How can a small helical protein cover a strip of greasy side chains and still satisfy the backbone groups and charges exposed along it? That was the problem posed by this site on the OBG-type G domain of the GTPase Obg from Synechococcus sp., where loops, strands and helices met.

The target sequence was: AEVGIIGLPNAGKSTLISVLSAARPKIADYPFTTLIPNLGVVRRPTGDGTVFADIPGLIAGAAQGAGLGHDFLRHIERTRLLIHLVDGGAEDPLLDLRVVEKELEAYGHGLVERPRILVINKQELIQEEDLDAIVSALTEASGRTPLLVSAAMNRGLDDMLDRVWSELG

The starting minibinder, 69 residues long, was: HLSPEQQDIWEFYADYFKGTPAGEPVREVLRRTARDYSGSSPEEFVEELYRRLEEAFAEKMEEERRRRQ

Predicted complex (target, then binder):
Amino acid sequence: AEVGIIGLPNAGKSTLISVLSAARPKIADYPFTTLIPNLGVVRRPTGDGTVFADIPGLIAGAAQGAGLGHDFLRHIERTRLLIHLVDGGAEDPLLDLRVVEKELEAYGHGLVERPRILVINKQELIQEEDLDAIVSALTEASGRTPLLVSAAMNRGLDDMLDRVWSELG
Amino acid sequence: HLSPEQQDIWEFYADYFKGTPAGEPVREVLRRTARDYSGSSPEEFVEELYRRLEEAFAEKMEEERRRRQ
């Protein structure tokens, strides 16, 4: 896969890949959405296909067991670009961001130096008066100015894809 | 025979499920697909592989439920 999507389970990774690709929709109530990675082929305007991978989220304290193993994280290392998806409607988006960044740092091997686009999903859940504060907090914590999207409402995705294609060249 | 793009997709799933308690039905799907799939479209391949994996998980969960009863 050329593009990896990372984030906690609540971030909307499967929904994002389904909306971006011609692949079948991943429905939130489908019984295996947290067990099977979802891959989608996303076509550039030129017609070229790029494989996006929805990697089931990194888990802290999940009832069903451990988060992603080190052996699998090497596939993230092989990708050319990471989309770090954060749930804009989460109770603590900053904590969610830090959990994922810590997991990537623990892996090592240059993973944190891989090109990465920070994306806040579910922008429709963010009150307008809170938007600047959330964006500022995540920018300060990550060093990356986040893009805002709503996968469910199909908003901001063209701008995000333009950024992806720019990073991939 | 899988194309390079199909092989990359296949390997992602194979490594994801390596060493997991997913069981033989999931590993058998991966082996069979590498042997038998003949289409050329990466889009269609990922759809079919995902569908086969879903079926294997559904069968495994139903079998485990029956054994516990």
């Amino acid at each position: 896969a050329e593009v990896g999507i990372i984030g906690l389970p609540n971030a909307g990774k499967s929904t994002l890949i389904s909306v971006l690709s011609a692949a079948r929709p991943k429905i939130a109530d489908y019984p295996f959405t947290t067990l099977i990675p979802n891959l989608g082929v996303v076509r550039r305007p030129t017609g070229d296909g790029t494989v996006f991978a929805d990697i089931p989220g990194l888990i802290a304290g999940a009832a069903q067991g451990a988060g992603l193993g080190h052996d699998f994280l090497r596939h993230i290392e092989r990708t050319r670009l990471l989309i770090h998806l954060v749930d804009g409607g989460a109770e603590d988006p900053l904590l969610d961001l830090r959990v994922v960044e810590k997991e990537l740092e623990a892996y090592g091997h240059g993973l944190v130096e891989r090109p990465r686009i920070l994306v806040i999903n579910k922008q429709e859940l963010i009150q307008e008066e809170d938007l600047d504060a959330i964006v500022s907090a995540l920018t300060e914590a990550s060093g990356r100015t986040p893009l805002l999207v709503s996968a469910a409402m199909n908003r901001g995705l063209d701008d995000m894809l333009d950024r992806v294609w720019s990073e991939l060249g | 025979h899988l194309s390079p793009e199909q092989q990359d997709i296949w390997e992602f799933y194979a490594d994801y499920f390596k060493g997991t308690p997913a069981g033989e039905p999931v590993r058998e799907v991966l082996r069979r697909t590498a042997r038998d799939y003949s289409g050329s479209s990466p889009e269609e391949f990922v759809e079919e592989l995902y569908r086969r994996l879903e079926e294997a998980f559904a069968e495994k969960m139903e079998e485990e439920r029956r054994r516990r009863q």

All structures were modelled, so every effect on binding is a prediction rather than a measurement. Each design added a pair of mutations to the incumbent, the best design up to that point, so neither mutation could be judged alone.

The predicted effect of Y13->V with E54->I on affinity was detrimental. In the binder's first helix, Y13 had rested on target P37 and L39 and hydrogen-bonded to the P37 backbone. Valine, short and without a hydroxyl, only grazed L39. In the third helix, I54 kept target Y30 but exchanged target I36 for I27. Losing the tyrosine's packing and hydrogen bond probably mattered, and the starting design stayed.

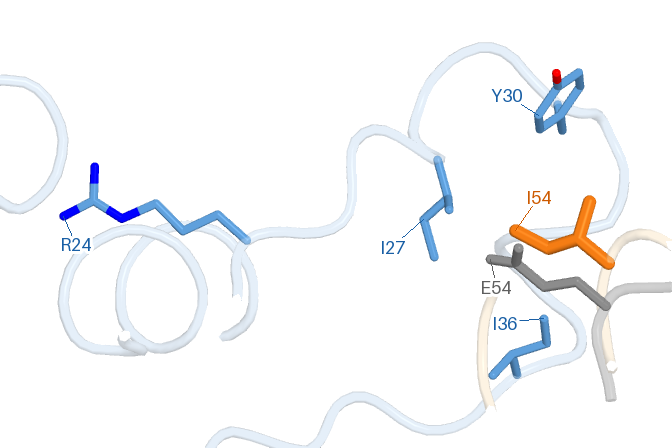
E54->I is shown with the old side chain in gray, the new one in orange, and target R24, I27, Y30 and I36 in blue. Here and below, any dashes link polar atoms that lie close in one sampled model; only those that persist from model to model count as bonds in the text.

With Y16->I and E54->F in place, the binder was predicted to underperform the incumbent. The ring of Y16, in the first helix, had lain against target P37, P56 and F72, and E54 against target Y30 and I36. Isoleucine may have been a poor substitute for a flat ring, but no reliable pose emerged to test that idea.

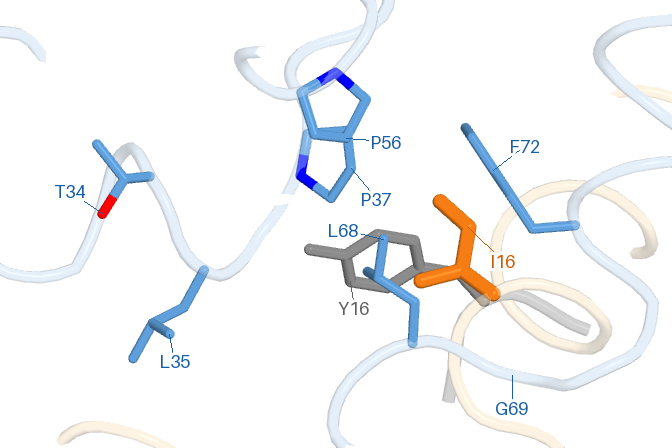
Y16->I is shown near target P37, P56, L68 and F72.

P42->W with F57->I greatly weakened predicted binding. These positions lay far apart on the third helix, where P42 had brushed target V41 and F57 had covered target F32, L35 and I36. One mutation added much bulk and the other put a beta-branched residue in a helix. Either could have hurt, and the modelled complex was too uncertain to say which.

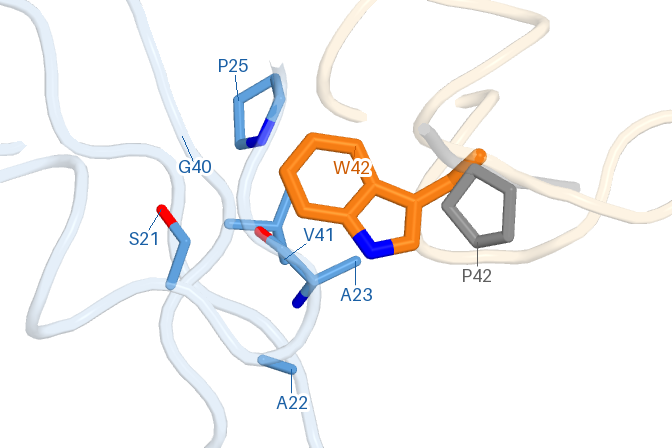
P42->W is shown near target A22, A23 and V41, with the old binder laid onto the new pose.

The calculations placed I9->Y with R51->Y far below the incumbent. I9, in the first helix, had nestled against target strand residues L39 and V51, whereas R51 had no lasting partner. The new binder could not be placed with confidence, though crowding by the larger ring at position 9 was a plausible cause.

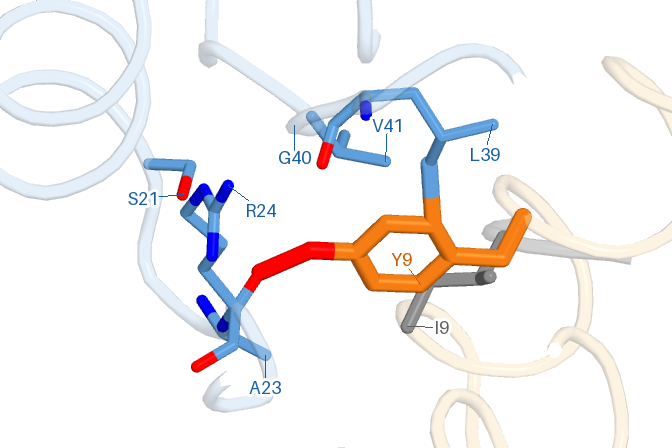
I9->Y is shown near target A23, L39 and V41, with the old binder overlaid on the new pose.

V46->M with R51->Q was expected to weaken the complex severely. V46, in the third helix, had also touched target L39, and a longer methionine might not have fitted there. However, there was no dependable pose, and since binder R51 had changed again, an indirect role for it remained possible.

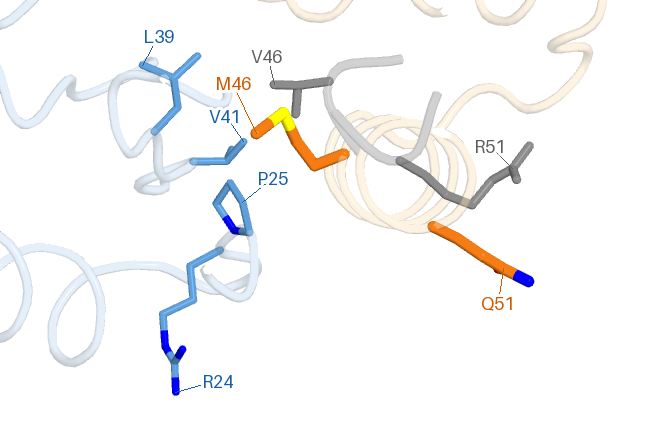
V46->M and R51->Q are shown with target R24, P25, L39 and V41.

For F12->S with E43->Y, the computed effect on affinity was strongly detrimental. F12 had reached from the first helix into a largely nonpolar pocket of target P37, L39, A53, I55, F72 and H75. E43, in the third helix, had formed a salt bridge with target R43. The new pose was unresolved, but serine presumably could not fill that pocket, nor tyrosine replace that charge.

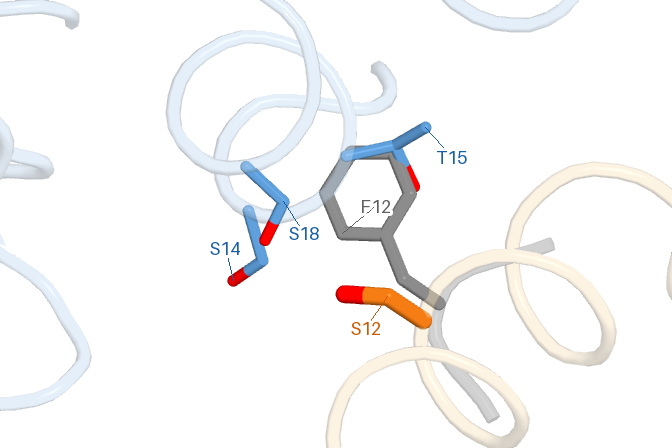
F12->S is shown near target S14, T15 and S18, with the old binder superimposed on the new pose.

Carrying E47->V and E54->Q, the binder was predicted to outperform the incumbent. On the third helix, V47 kept the contact with target A23 and added P25, both nonpolar partners likely to suit valine better than a carboxylate. Q54 stayed on target Y30 but left I36. Elsewhere, binder D8 gained a hydrogen bond to the backbone of target A1. Both mutations were carried forward.

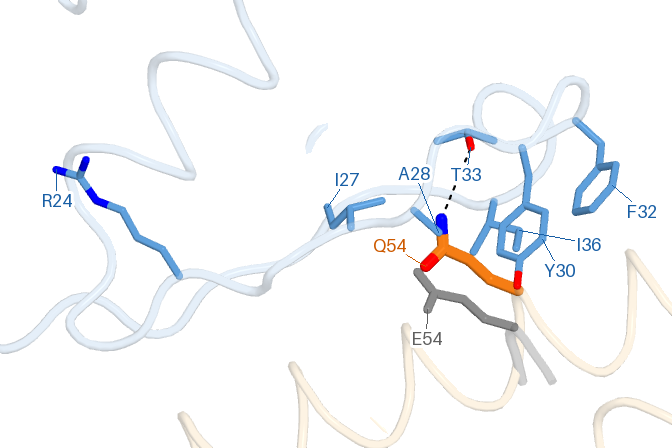
E54->Q is shown near target I27, Y30, F32 and I36.

K18->Y with E43->W sharply weakened modelled binding. K18, in a binder loop, had paired with target D71, as E43 had with target R43. No trustworthy pose remained, but neutral aromatics could form neither salt bridge, which suggested that at least one of these charge pairs was valuable.

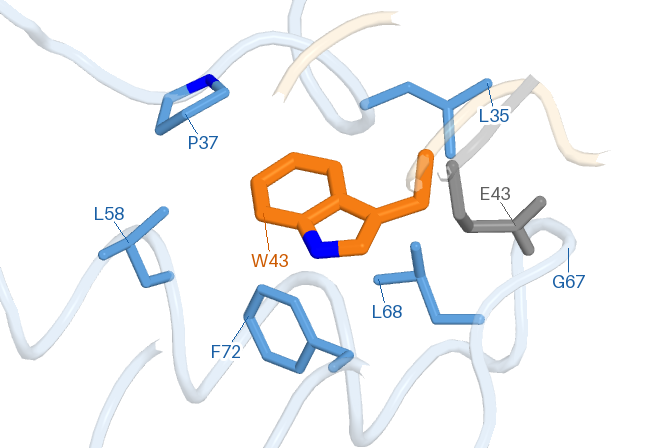
E43->W is shown near target L35, P37, L68 and F72, with the old binder laid onto the new pose.

The predictions put Y37->L with F57->M slightly above the incumbent. Binder position 37, in the second helix, had no steady target contact before or after. Flexible M57 lay on target L35 and I36 just as the ring had, while binder Q54 picked up target I36 and binder E55 reached target Y30. The mutated residues' own contacts did not explain the small gain. This design became the incumbent.

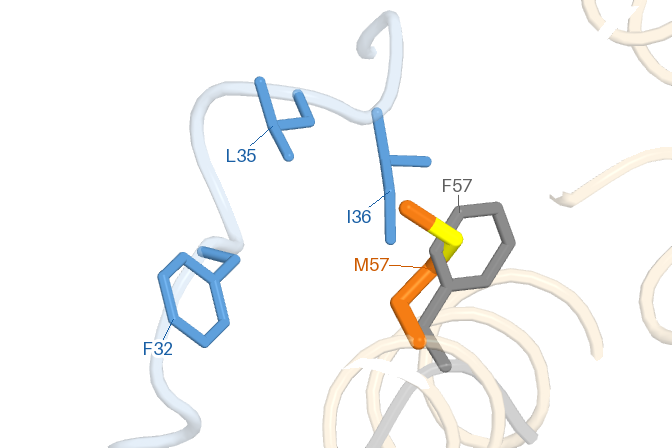
F57->M is shown with target F32, L35 and I36.

F12->Y with V46->D was expected to destabilize the complex greatly. F12 had occupied the pocket around target L39 and F72, and V46 had leaned on that same leucine. Burying a hydroxyl or a carboxylate means stripping away its water, which offered a likely explanation, although no convincing pose was available to confirm it.

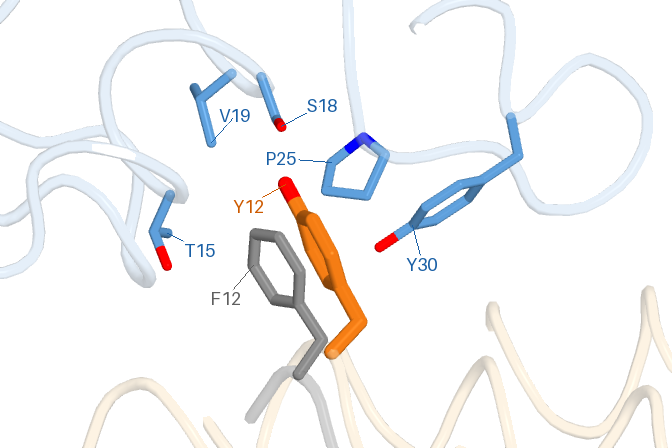
F12->Y is shown near target V19, P25 and Y30, with the old binder overlaid on the new pose.

The modelled effect of F12->T with A58->Y on affinity was unfavorable. T12 hydrogen-bonded to the backbone of target A1 but retained only L39 from the pocket, and binder D15 lost its hydrogen bond to target H75. On the third helix, Y58 settled against target Y30 and F32, where alanine had merely skimmed the loop. That added packing apparently could not make up for the vacated pocket.

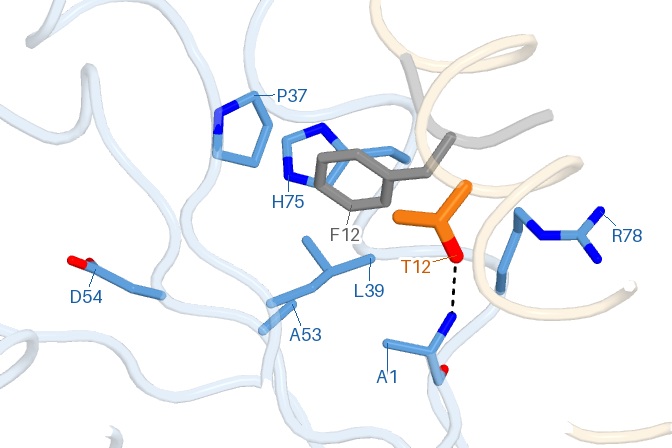
F12->T is shown with target A1, P37, L39, A53 and H75.

With D15->E and M61->K in place, the binder roughly matched the incumbent in predicted binding. In the first helix, the longer E15 traded a hydrogen bond to target H75 for a salt bridge with target R74, while staying near the like charge of target D71. In the third, K61 touched target F32 as methionine had, presumably through its hydrocarbon stem. Gains and losses seemed to cancel, and neither mutation was kept.

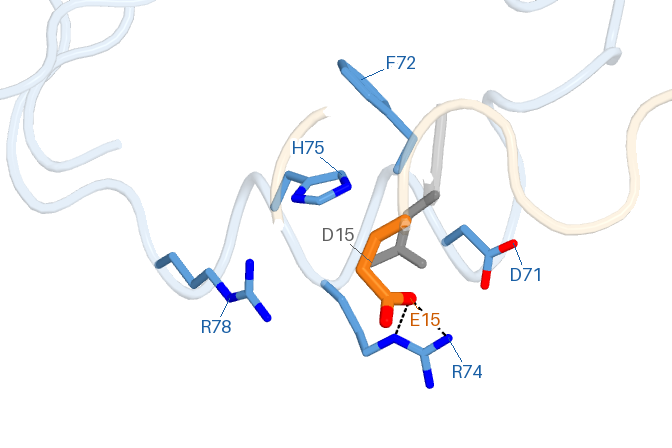
D15->E is shown with target D71, F72, R74 and H75.

E11->S with Y16->L weakened predicted binding. In the first helix, S11 kept a backbone hydrogen bond to target H75 but gave up the salt bridge with target R78. L16 still met target P37 and F72 but no longer P56, and neighboring binder F17 slipped off target I36 and P37. Both the missing charge and the missing ring could have contributed.

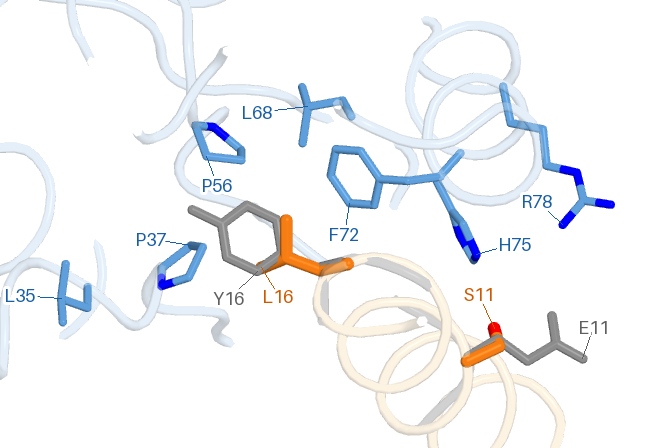
Y16->L and E11->S are shown with target P37, P56, F72, H75 and R78.

Modelling ranked Y50->I with A58->I below the incumbent. Y50, in the third helix, had pressed on target I36, whereas I50 scarcely reached target N38 and L39. I58 found target A28, Y30 and T33, but that apparently did not compensate for a side chain at position 50 that neither packed well nor could form a hydrogen bond.

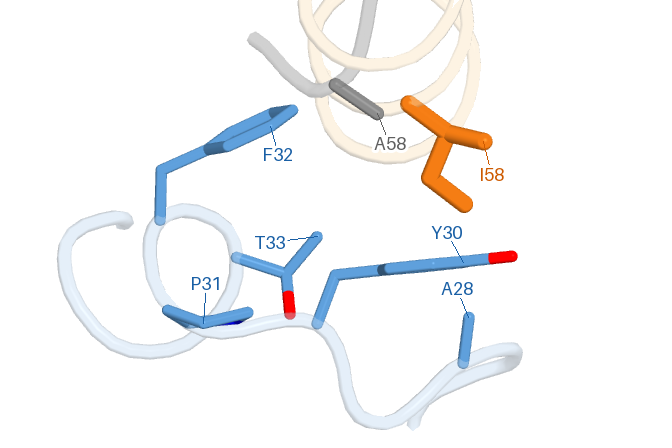
A58->I is shown with target A28, Y30, F32 and T33.

Y16->F with A58->K was expected to leave the complex about as stable as before. F16 preserved the contacts with target P37, P56 and F72, while K58 lost alanine's faint touch on target Y30 and P31. Set beside the isoleucine and leucine designs, this suggested that position 16 needed its ring more than its hydroxyl. The incumbent stayed.

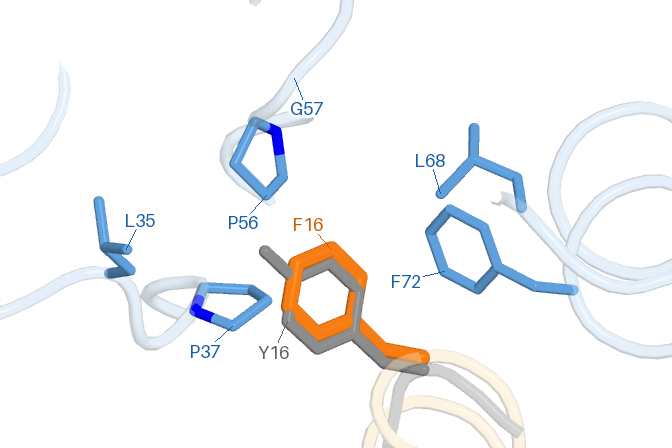
Y16->F is shown with target P37, P56, L68 and F72.

The predicted effect of E44->V with Y50->Q on affinity was slightly beneficial. Position 44, in the third helix, had no persistent target partner in either form. Q50 replaced the packing on target I36 with hydrogen bonds to target N38 and the L39 backbone. An amide can satisfy a strand's polar groups, which may explain why this design fared better than the one with isoleucine there. Both mutations were retained.

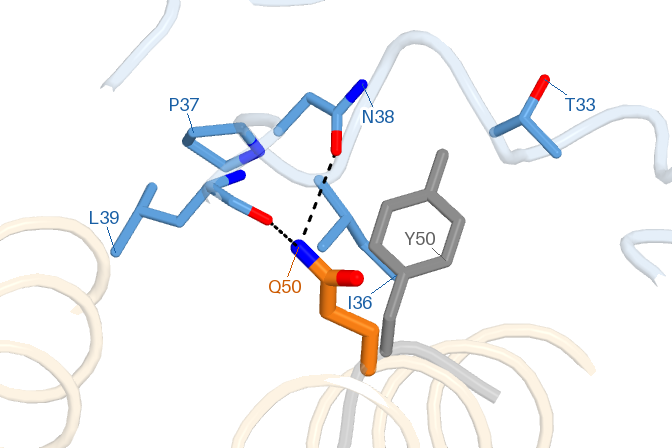
Y50->Q is shown with target I36, N38 and L39.

With F17->Y and A58->L, the binder was computed to be about level with the incumbent. At the end of the first helix, Y17 kept target P37 and exchanged packing on target I36 for a hydrogen bond to the target L35 backbone. L58 touched target F32, as alanine by then did, while binder V47 lost target P25. The trade looked even, and it was not adopted.

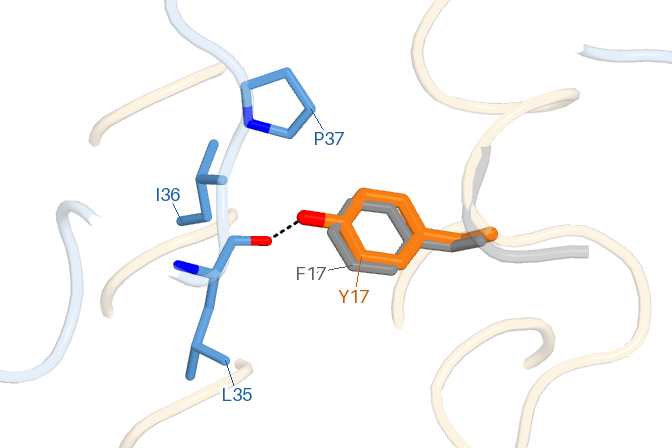
F17->Y is shown with target L35, I36 and P37.

E11->N with F12->V weakened computed binding. N11 lost the salt bridge to target R78 and only brushed target H75. V12 held on to target L39 and H75 but fell short of P37, A53, P56 and F72. Being hydrophobic was probably not enough without the reach of a ring, although the lost charge may have shared the blame.

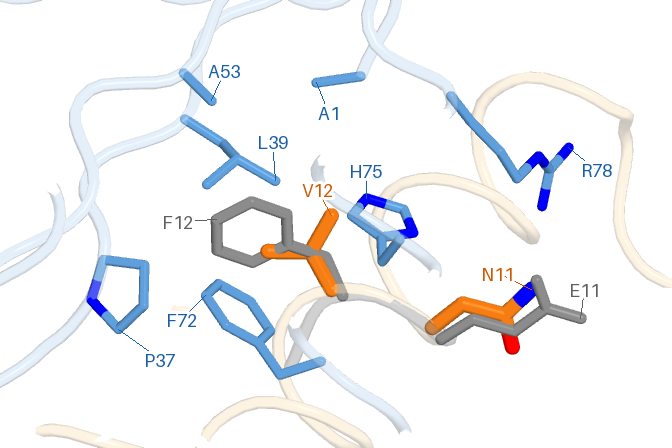
F12->V and E11->N are shown with target P37, L39, F72, H75 and R78.

The best design overall therefore carried Y37->L, E44->V, E47->V, Y50->Q, E54->Q and F57->M. It ranked far above the start in predicted binding, and its interface was modelled with moderate confidence.

Its sequence was: HLSPEQQDIWEFYADYFKGTPAGEPVREVLRRTARDLSGSSPEVFVVELQRRLQEAMAEKMEEERRRRQ

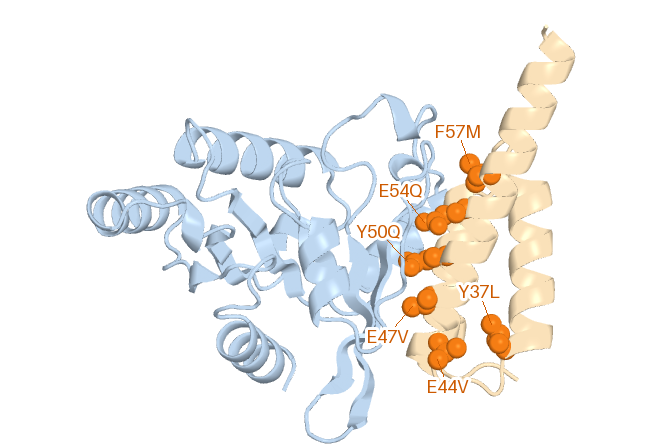
The whole final complex is shown with the target in pale blue, the binder in pale orange, and the side chains that differ from the start as orange spheres.

So what did this target want from a binder? Allowing for the pairing of mutations, the predictions favored an aromatic face on the first helix: phenylalanine at 12 in the pocket around target L39 and F72, tyrosine at 13 for the target P37 backbone, and either ring at 16 and 17. They favored compact nonpolar residues at binder 9 and 46 against target L39, and at 47 against target P25. Farther along the third helix, they leaned toward glutamine at 50 for the target strand, glutamine at 54 beside target Y30, and methionine at 57 on target F32, L35 and I36. Binder positions 15, 58 and 61 appeared more forgiving.

Around that core, the predictions favored complementary charges, with binder E11, K18 and E43 facing target R78, D71 and R43, respectively. They disfavored designs that removed those charges, shrank or added polarity to F12, took the ring from 13 or 16, put isoleucine at 50 or 57, added bulk at 9, 42 or 46, or placed a carboxylate at 46.